Side-chain swaps in a minibinder against an Actinomycetes DapH/DapD/GlmU-related protein

The target, a DapH/DapD/GlmU-related protein from Actinomycetes or possibly one domain of it, has the sequence: MTGCFINFDAVFLDPAPITLGNHVQIGPRCQLLTPLHPMEDHEARKAGVESAGPITIGNNVWLGGGVIVCPNVTIGDNVVIGAGSVVTRDIPSHTFAAGYPARVKREI

The starting design is a 90-residue minibinder with the sequence: GSNPGAKMQIRFYDEGDNVVADINLRAVDPAVTSVRISVEDEDGNVTDLATVQVDANRRVTATVEWEDDGDKTFIITDSDGQHVRITLAN

In silico complex, binder last:
Amino acid sequence: MTGCFINFDAVFLDPAPITLGNHVQIGPRCQLLTPLHPMEDHEARKAGVESAGPITIGNNVWLGGGVIVCPNVTIGDNVVIGAGSVVTRDIPSHTFAAGYPARVKREI
Amino acid sequence: GSNPGAKMQIRFYDEGDNVVADINLRAVDPAVTSVRISVEDEDGNVTDLATVQVDANRRVTATVEWEDDGDKTFIITDSDGQHVRITLAN
Repeated sequence: MTGCFINFDAVFLDPAPITLGNHVQIGPRCQLLTPLHPMEDHEARKAGVESAGPITIGNNVWLGGGVIVCPNVTIGDNVVIGAGSVVTRDIPSHTFAAGYPARVKREI
Repeated sequence: GSNPGAKMQIRFYDEGDNVVADINLRAVDPAVTSVRISVEDEDGNVTDLATVQVDANRRVTATVEWEDDGDKTFIITDSDGQHVRITLAN
């Protein structure tokens, strides 16, 4: 593993694995969040039921400052995520994605 | 677990056959007095690399290294047992 940089105030919530490839640049205040709580089952949520989904980030990825990555997300290789984005779905390799929720904007 | 500080910066880089991690973090919970840094290999073997006391400015700084011979899970555990685990794929 080489060349990763995690900038100030990043948050990693890791009941499931968070895996970084090589040359991953994580901007300040990024949050990688693996915990899950029930959304529709109100009684299970009240009872404290929880699970987790892993996050995998490939090689040569830049997460702009303040990016949030949700559980069960794979970000491919050669990806840039615009600052402040919320990544709720997988992001394919060789793309720039941004927004809330993040959407692929173009190939790169 | 939530990471121990509001100000965490970690740089991972190669030096020869080793991975080096430079760590700069701030322990925001006043109950936290130290941080243990370790790595877990693919077989689940954990190697403790350092235990660092929180300084007068509530900072922890450290440089640690381990052999670059497969996937490793980098672990920072505070004295209250909260932890951050980051798997570095090789």

The site lies in the strands and loops between target Met1 and Asn22. The binder's first strand forms backbone hydrogen bonds along target Gly3 to Asp9, while its seventh strand and the following loop bond to target Asp14, Ile18 and Leu20. Target Phe5, Phe8 and Phe12 offer aromatic surfaces for packing. All structures and binding effects described here are computed, and none has been tested by experiment.

P4L+R26V is worth a look, because it is predicted to improve binding. Arg26, on the binder's second strand, has no lasting contact with the target, whereas Val26 rests against target Phe8, a suitable partner for a small hydrophobic side chain. Binder loop position 4 stays out of the interface, and binder Met8 loses its backbone bond to target Phe8. The valine is the likelier source of the gain, although neither swap is tested alone. This variant becomes the working design.

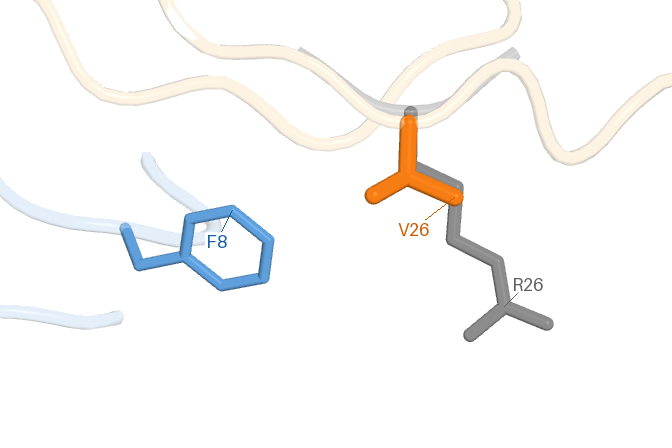
R26V is shown beside target Phe8, with the old side chain in gray, the new one in orange and the target in blue. In every panel, a dashed line is a polar contact in that particular model; the discussion ignores those that don't recur across predictions.

When I10Y+R11I goes into the working design, predicted affinity falls sharply. On the binder's first strand, Tyr10 keeps the backbone bond to target Ile6 and adds packing against it, while Ile11 lies on target Phe5 as the arginine does. However, binder Met8 leaves target Phe12, and binder Gln9 stops packing against target Asn7. The larger ring may unsettle its neighbors, but either swap could contribute, and both are dropped.

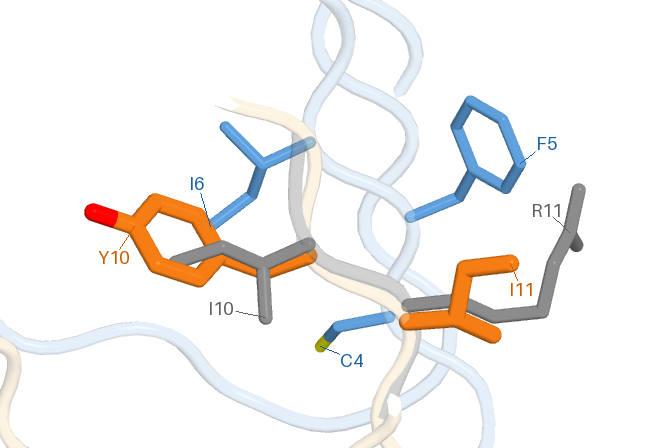
I10Y+R11I is shown with target Cys4, Phe5 and Ile6.

Assuming the binder acquires F12W+A89Y, the complex is expected to be far less stable. Trp12, on the binder's first strand, preserves the phenylalanine's backbone bonds to target Gly3 and Cys4 and its packing with Cys4 and Ile6. Near the binder's C-terminus, Tyr89 retains the backbone bond to target Leu20 and also reaches Thr19 and Gly21. These contacts do not explain the loss, and the pair is discarded.

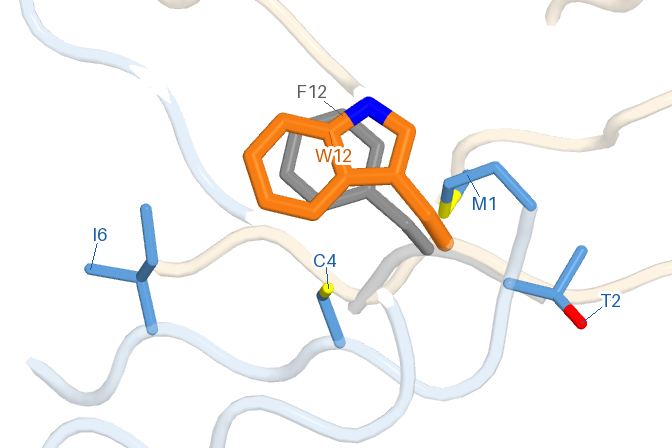
F12W is shown with target Met1, Thr2, Cys4 and Ile6.

R11Q merits attention, because it severely impairs modeled binding. Binder Arg11 lies against target Phe5, but with glutamine there the binder can no longer be placed reliably on the target. Glutamine is shorter and ends in a polar amide, so it plausibly covers the ring less well than arginine's long stem. The arginine stays.

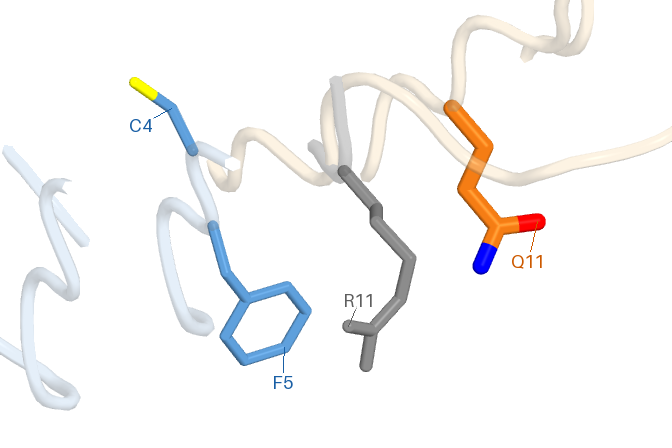
R11Q is laid onto the earlier design's pose, beside target Cys4 and Phe5.

With I10W in the binder, predicted affinity drops steeply. Like tyrosine, tryptophan keeps the backbone bond to target Ile6 and adds side-chain contact with it. Binder Met8 again parts from target Phe12, and binder Phe12 loses its contact with target Ile6. This isolated swap suggests that a large ring at position 10 gains packing at its neighbors' expense, and it is not kept.

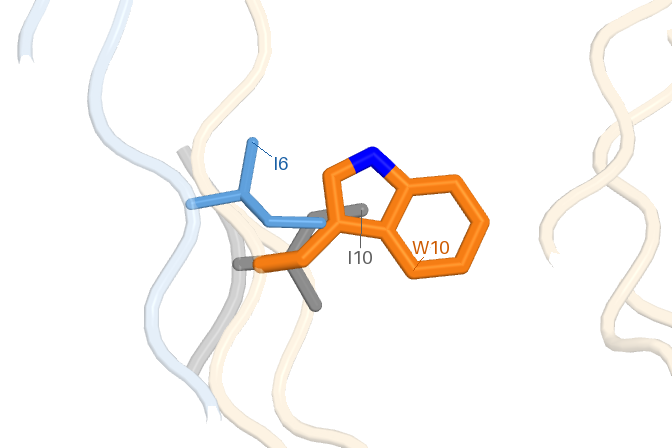
I10W is shown next to target Ile6.

If the binder takes on H83V, the modeled complex is less stable. His83, on the binder's seventh strand, only grazes target Asp14, and valine makes no persistent contact. Nearby, binder Arg85 loses its backbone hydrogen bond to that aspartate, so a polar residue at position 83 may help hold this edge of the interface. The histidine remains.

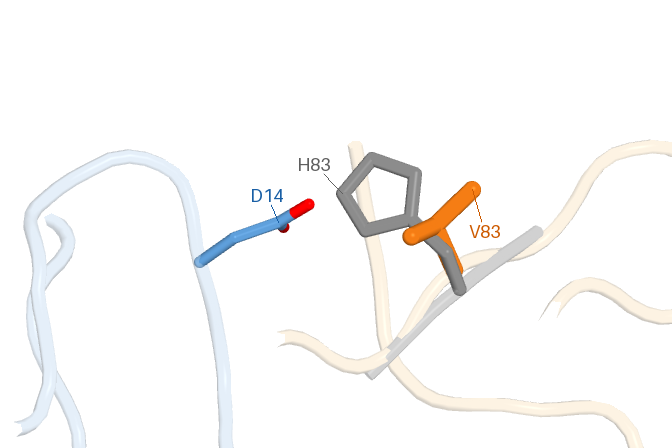
H83V is shown near target Asp14.

N24V deserves a look, because it strengthens predicted binding. Asn24, on the binder's second strand, hardly reaches target Phe8, while Val24 packs against it. Replacing an amide with hydrocarbon next to binder Val26 probably gives the ring a more continuous nonpolar surface. Elsewhere, binder Asn90 gains contact with target Met1, and binder Phe12 loses contact with target Ile6. The swap joins the working design.

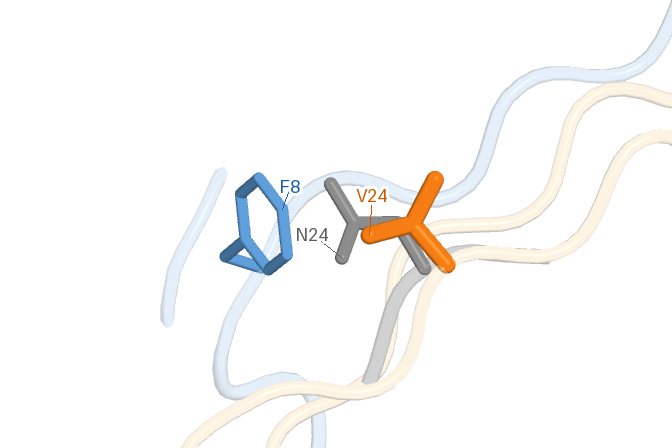
N24V is shown beside target Phe8.

When N57D is put into the binder, computed affinity holds. Neither asparagine nor aspartate engages the target from this loop position, which probably explains why the added charge matters little. The working design is unchanged.

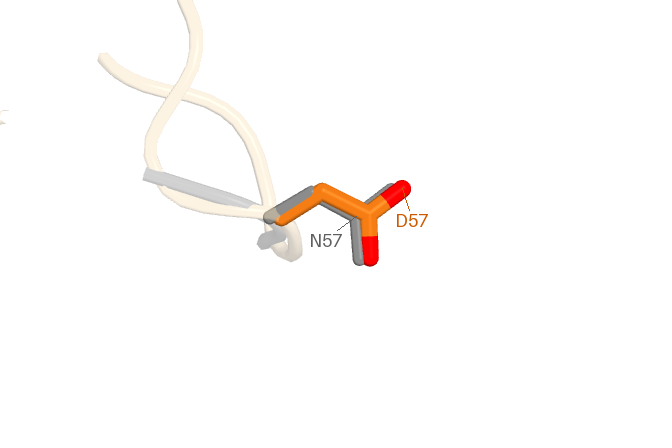
N57D is shown with no target residue close enough to be drawn.

Assuming the binder acquires S2T, the complex is predicted to be about as stable as before. Serine in this N-terminal loop brushes target Phe12 through Pro15, and threonine brushes Phe12 through Asp14. Binder Gly1 gains a backbone bond to target Asp14, and binder Asn3 settles against target Val11, without evident benefit. The swap is not adopted.

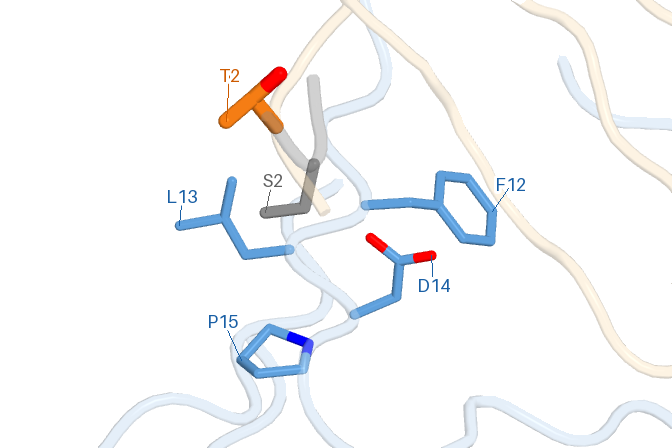
S2T is shown with target Phe12, Leu13, Asp14 and Pro15.

K7R+A27D is worth examining, because it improves modeled binding. Lys7, on the binder's first strand, packs against target Asp9, and Arg7 keeps that contact while adding a salt bridge. Its flat guanidinium group is well suited to pairing with a carboxylate. Binder loop position 27 has no regular target contact before or after, so the bridge is the likelier cause, though the swaps are not separated. Both enter the working design.

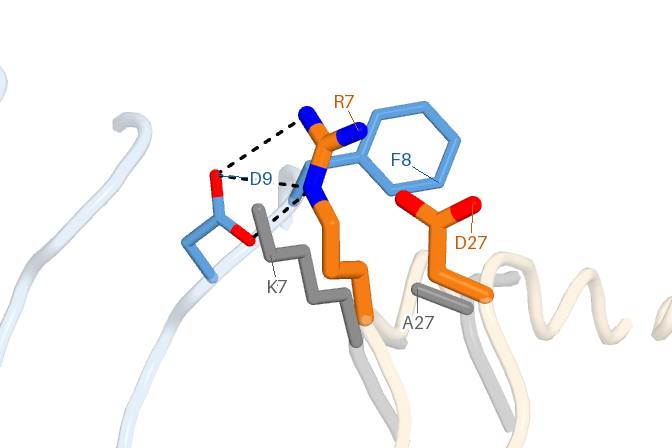
K7R+A27D is shown with target Phe8 and Asp9.

When S2G+N3K enters the binder, predicted affinity stays about level. The hydrogen bond from binder Ser2 to target Asp14 gives way to a backbone bond between the glycine and target Phe12. Binder Lys3 only skims target Val11, where the asparagine packs, and binder Met8 comes off target Phe12. Gains and losses may offset each other, and the variant is set aside.

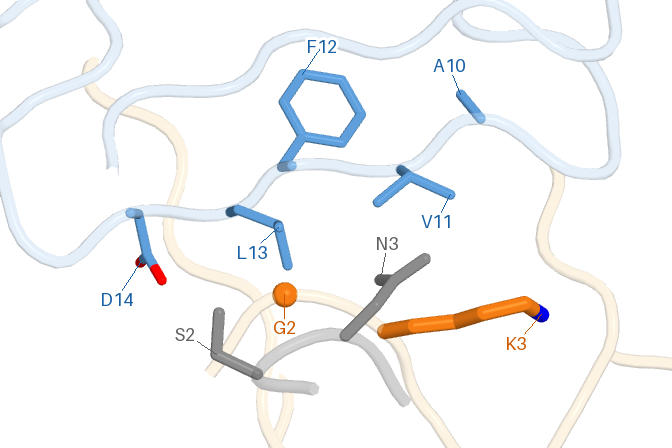
S2G+N3K is shown with target Ala10 through Asp14.

Should the binder acquire R11M+V24L, the expected stability of the complex is much the same. Binder Met11 takes over the packing against target Phe5, and binder Leu24 that against target Phe8. Set beside the glutamine result, this suggests that position 11 depends more on a long nonpolar stretch than on positive charge. The working design keeps Arg11 and Val24.

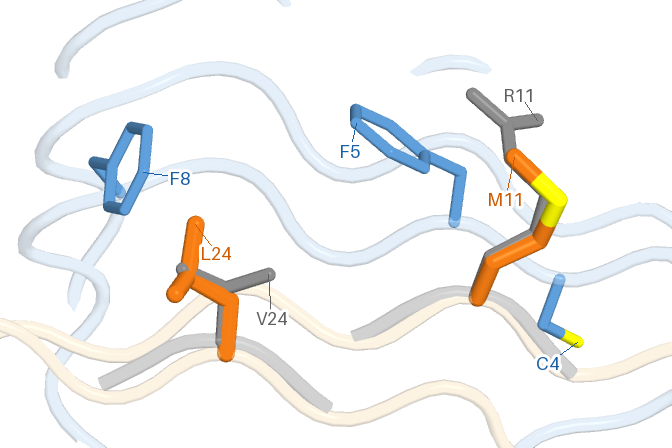
R11M+V24L is shown with target Cys4, Phe5 and Phe8.

D14S+H83N merits a look, because it scarcely moves predicted binding. Asp14, on the binder's first strand, bonds to the backbone of target Met1 and Thr2 and packs against Met1, whereas serine meets both only lightly. Binder Asn83 preserves the histidine's faint contact with target Asp14, consistent with a preference for polarity there. New bonds from binder Gly1 and Asn3 to the backbone of target Asp14 and Phe12, respectively, may compensate for those lost. Neither swap is retained.

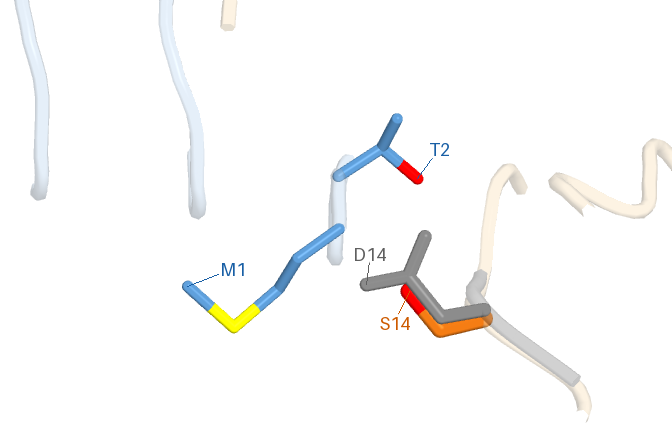
D14S is shown beside target Met1 and Thr2.

Once R11P+I86E is in the binder, computed affinity falls drastically. No dependable bound arrangement remains, so the explanation rests on the old contacts. Proline fits poorly in a strand and removes the long side chain covering target Phe5. Glutamate puts a charge on the seventh strand where binder Ile86 meets the hydrophobic target residues Phe12 and Leu20. Either could account for the loss, and both are discarded.

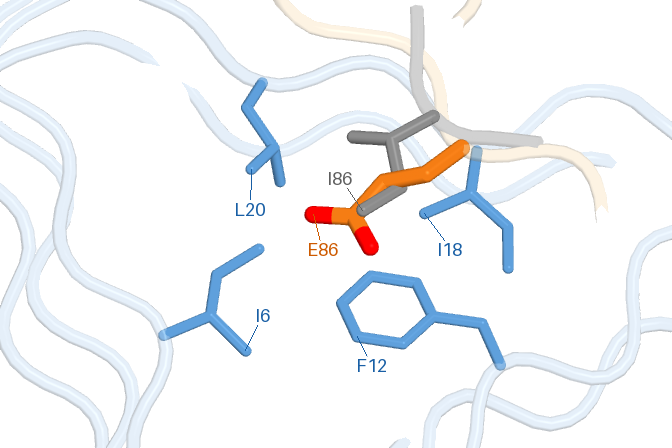
I86E is laid onto the earlier design's pose, with target Ile6, Phe12, Ile18 and Leu20.

Assuming the binder takes on A89D, the modeled complex is about as stable as before. Alanine and aspartate both bond to target Leu20 through the backbone, an interaction that requires no particular side chain. Binder Asp14 also gains a hydrogen bond to target Thr2, to no clear advantage. The alanine stays.

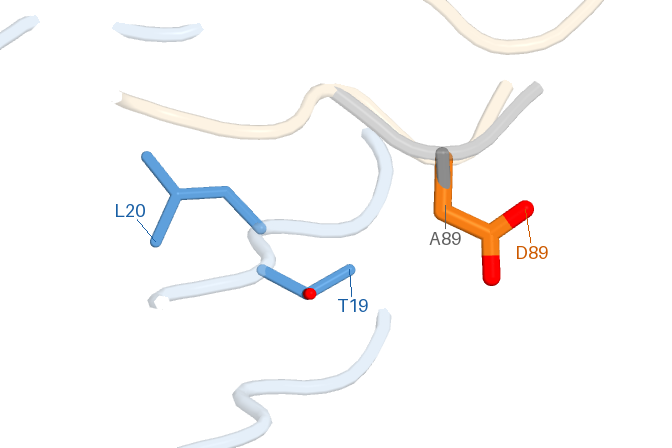
A89D is shown with target Thr19 and Leu20.

D29S+Q82S is worth noting, because it leaves predicted binding essentially unchanged. Binder position 29, in a loop, and position 82, on the seventh strand, make no sustained target contact in either form. Binder Asp14 loses its bond to the backbone of target Met1, apparently at little cost. The pair is not carried forward.

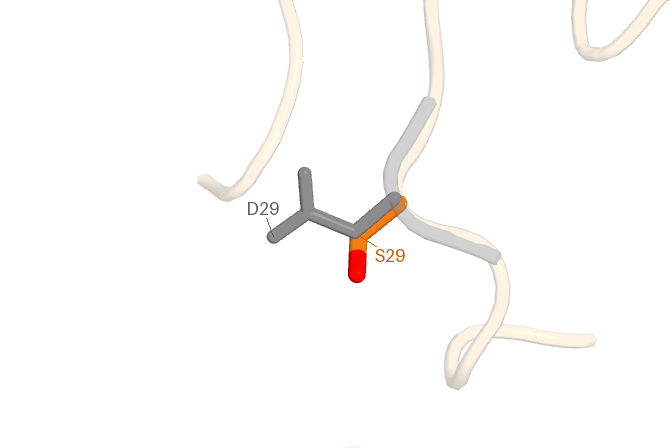
D29S is shown with no target residue near enough to appear.

When I10S+N90K goes into the binder, predicted affinity falls a long way. Binder Ser10 retains the backbone bond to target Ile6, while the binder's last residue trades a glancing contact with target Met1 for one with Asn22. Binder Ile86 now packs against target Ile6, and binder Met8 loses target Phe12. A small polar residue may leave position 10 underfilled and let its neighbors shift, although the lysine cannot be excluded as a cause. Both swaps are dropped.

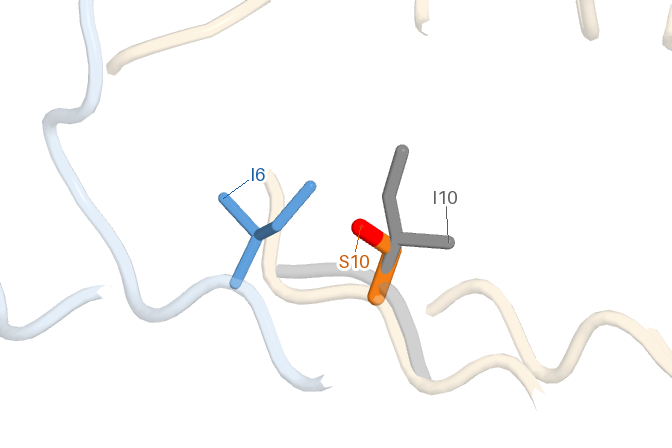
I10S is shown next to target Ile6.

If the binder acquires Q9P+A89V, the complex is expected to be much less stable. Binder Gln9 packs with target Phe5 and Phe8 and hydrogen-bonds to Asn7. Proline contacts Asn7 and Phe8 but gives up both Phe5 and the hydrogen bond. Binder Val24 also leaves target Phe8, and binder Asp14 loses its bond to target Met1. Since binder Val89 keeps the backbone bond to target Leu20, distortion of the first strand by proline is the more plausible cause. Neither swap is kept.

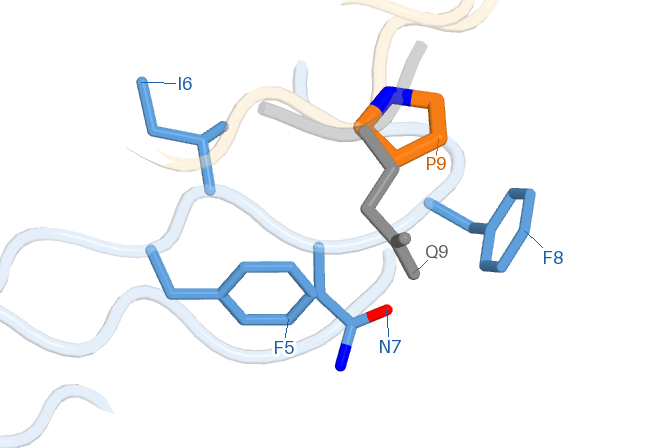
Q9P is shown with target Phe5, Ile6, Asn7 and Phe8.

M8L+D14Y deserves attention, because it impairs modeled binding. Binder Met8 reaches target Phe12, whereas the shorter, branched leucine only grazes target Ile6 through Asp9. Binder Tyr14 packs against target Met1 and Thr2 and still bonds to the backbone of Met1, but no longer to Thr2. Binder Leu88 also loses target Leu20. Poorer hydrophobic packing may explain the decline, which cannot be assigned to either swap alone, and the working design stands.

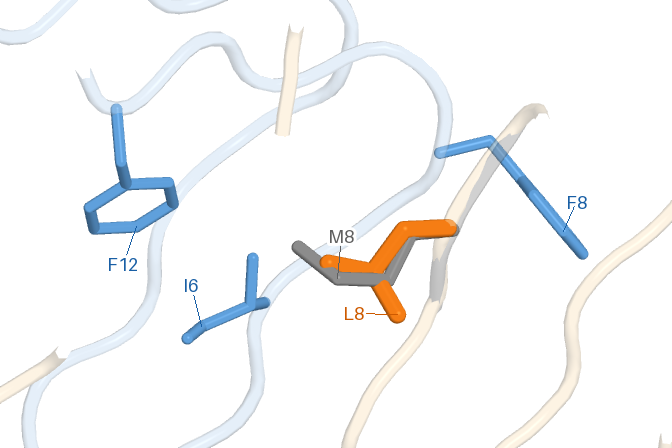
M8L is shown with target Ile6, Phe8 and Phe12.

The best design overall carries P4L+K7R+N24V+R26V+A27D. It has a confidently modeled interface and is predicted to bind far better than the starting design. Its sequence is: GSNLGARMQIRFYDEGDNVVADIVLVDVDPAVTSVRISVEDEDGNVTDLATVQVDANRRVTATVEWEDDGDKTFIITDSDGQHVRITLAN

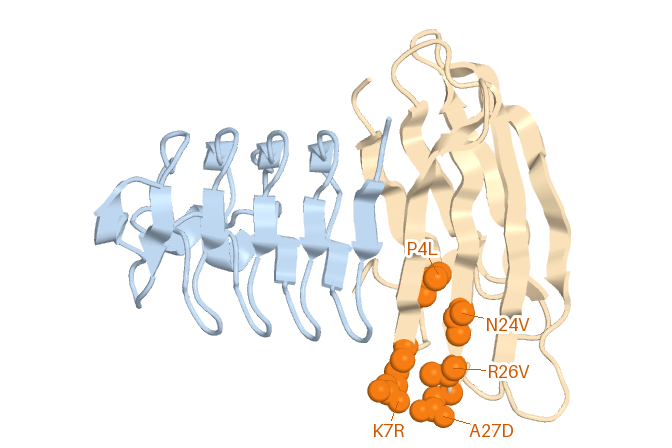
The whole final complex is shown with the target in pale blue, the binder in pale orange and the side chains that differ from the start as orange spheres.

The predictions favor a binder that pairs with the target backbone along both sides of the site. Binder positions 10 and 12 bond to target Ile6, Cys4 and Gly3, and positions 87 and 89 to target Ile18 and Leu20. Hydrophobic side chains complete this frame, with binder Met8, Val84 and Ile86 against target Phe12, and binder Ile86 and Leu88 against target Leu20. The predicted gains accompany aliphatic residues at binder positions 24 and 26, facing target Phe8, and arginine at position 7, facing target Asp9, although only the valine at 24 is tested alone.

The models also favor isoleucine at binder position 10, a long side chain such as arginine or methionine at 11 over target Phe5, and a polar residue at 83 near target Asp14. They argue directly against tryptophan at 10, glutamine at 11 and valine at 83. Paired swaps warn, less conclusively, against proline in the first strand, tyrosine or serine at 10, added bulk at 12, leucine at 8 and a negative charge at 86. An added contact is not enough to improve predicted binding, particularly when it displaces the packing around it.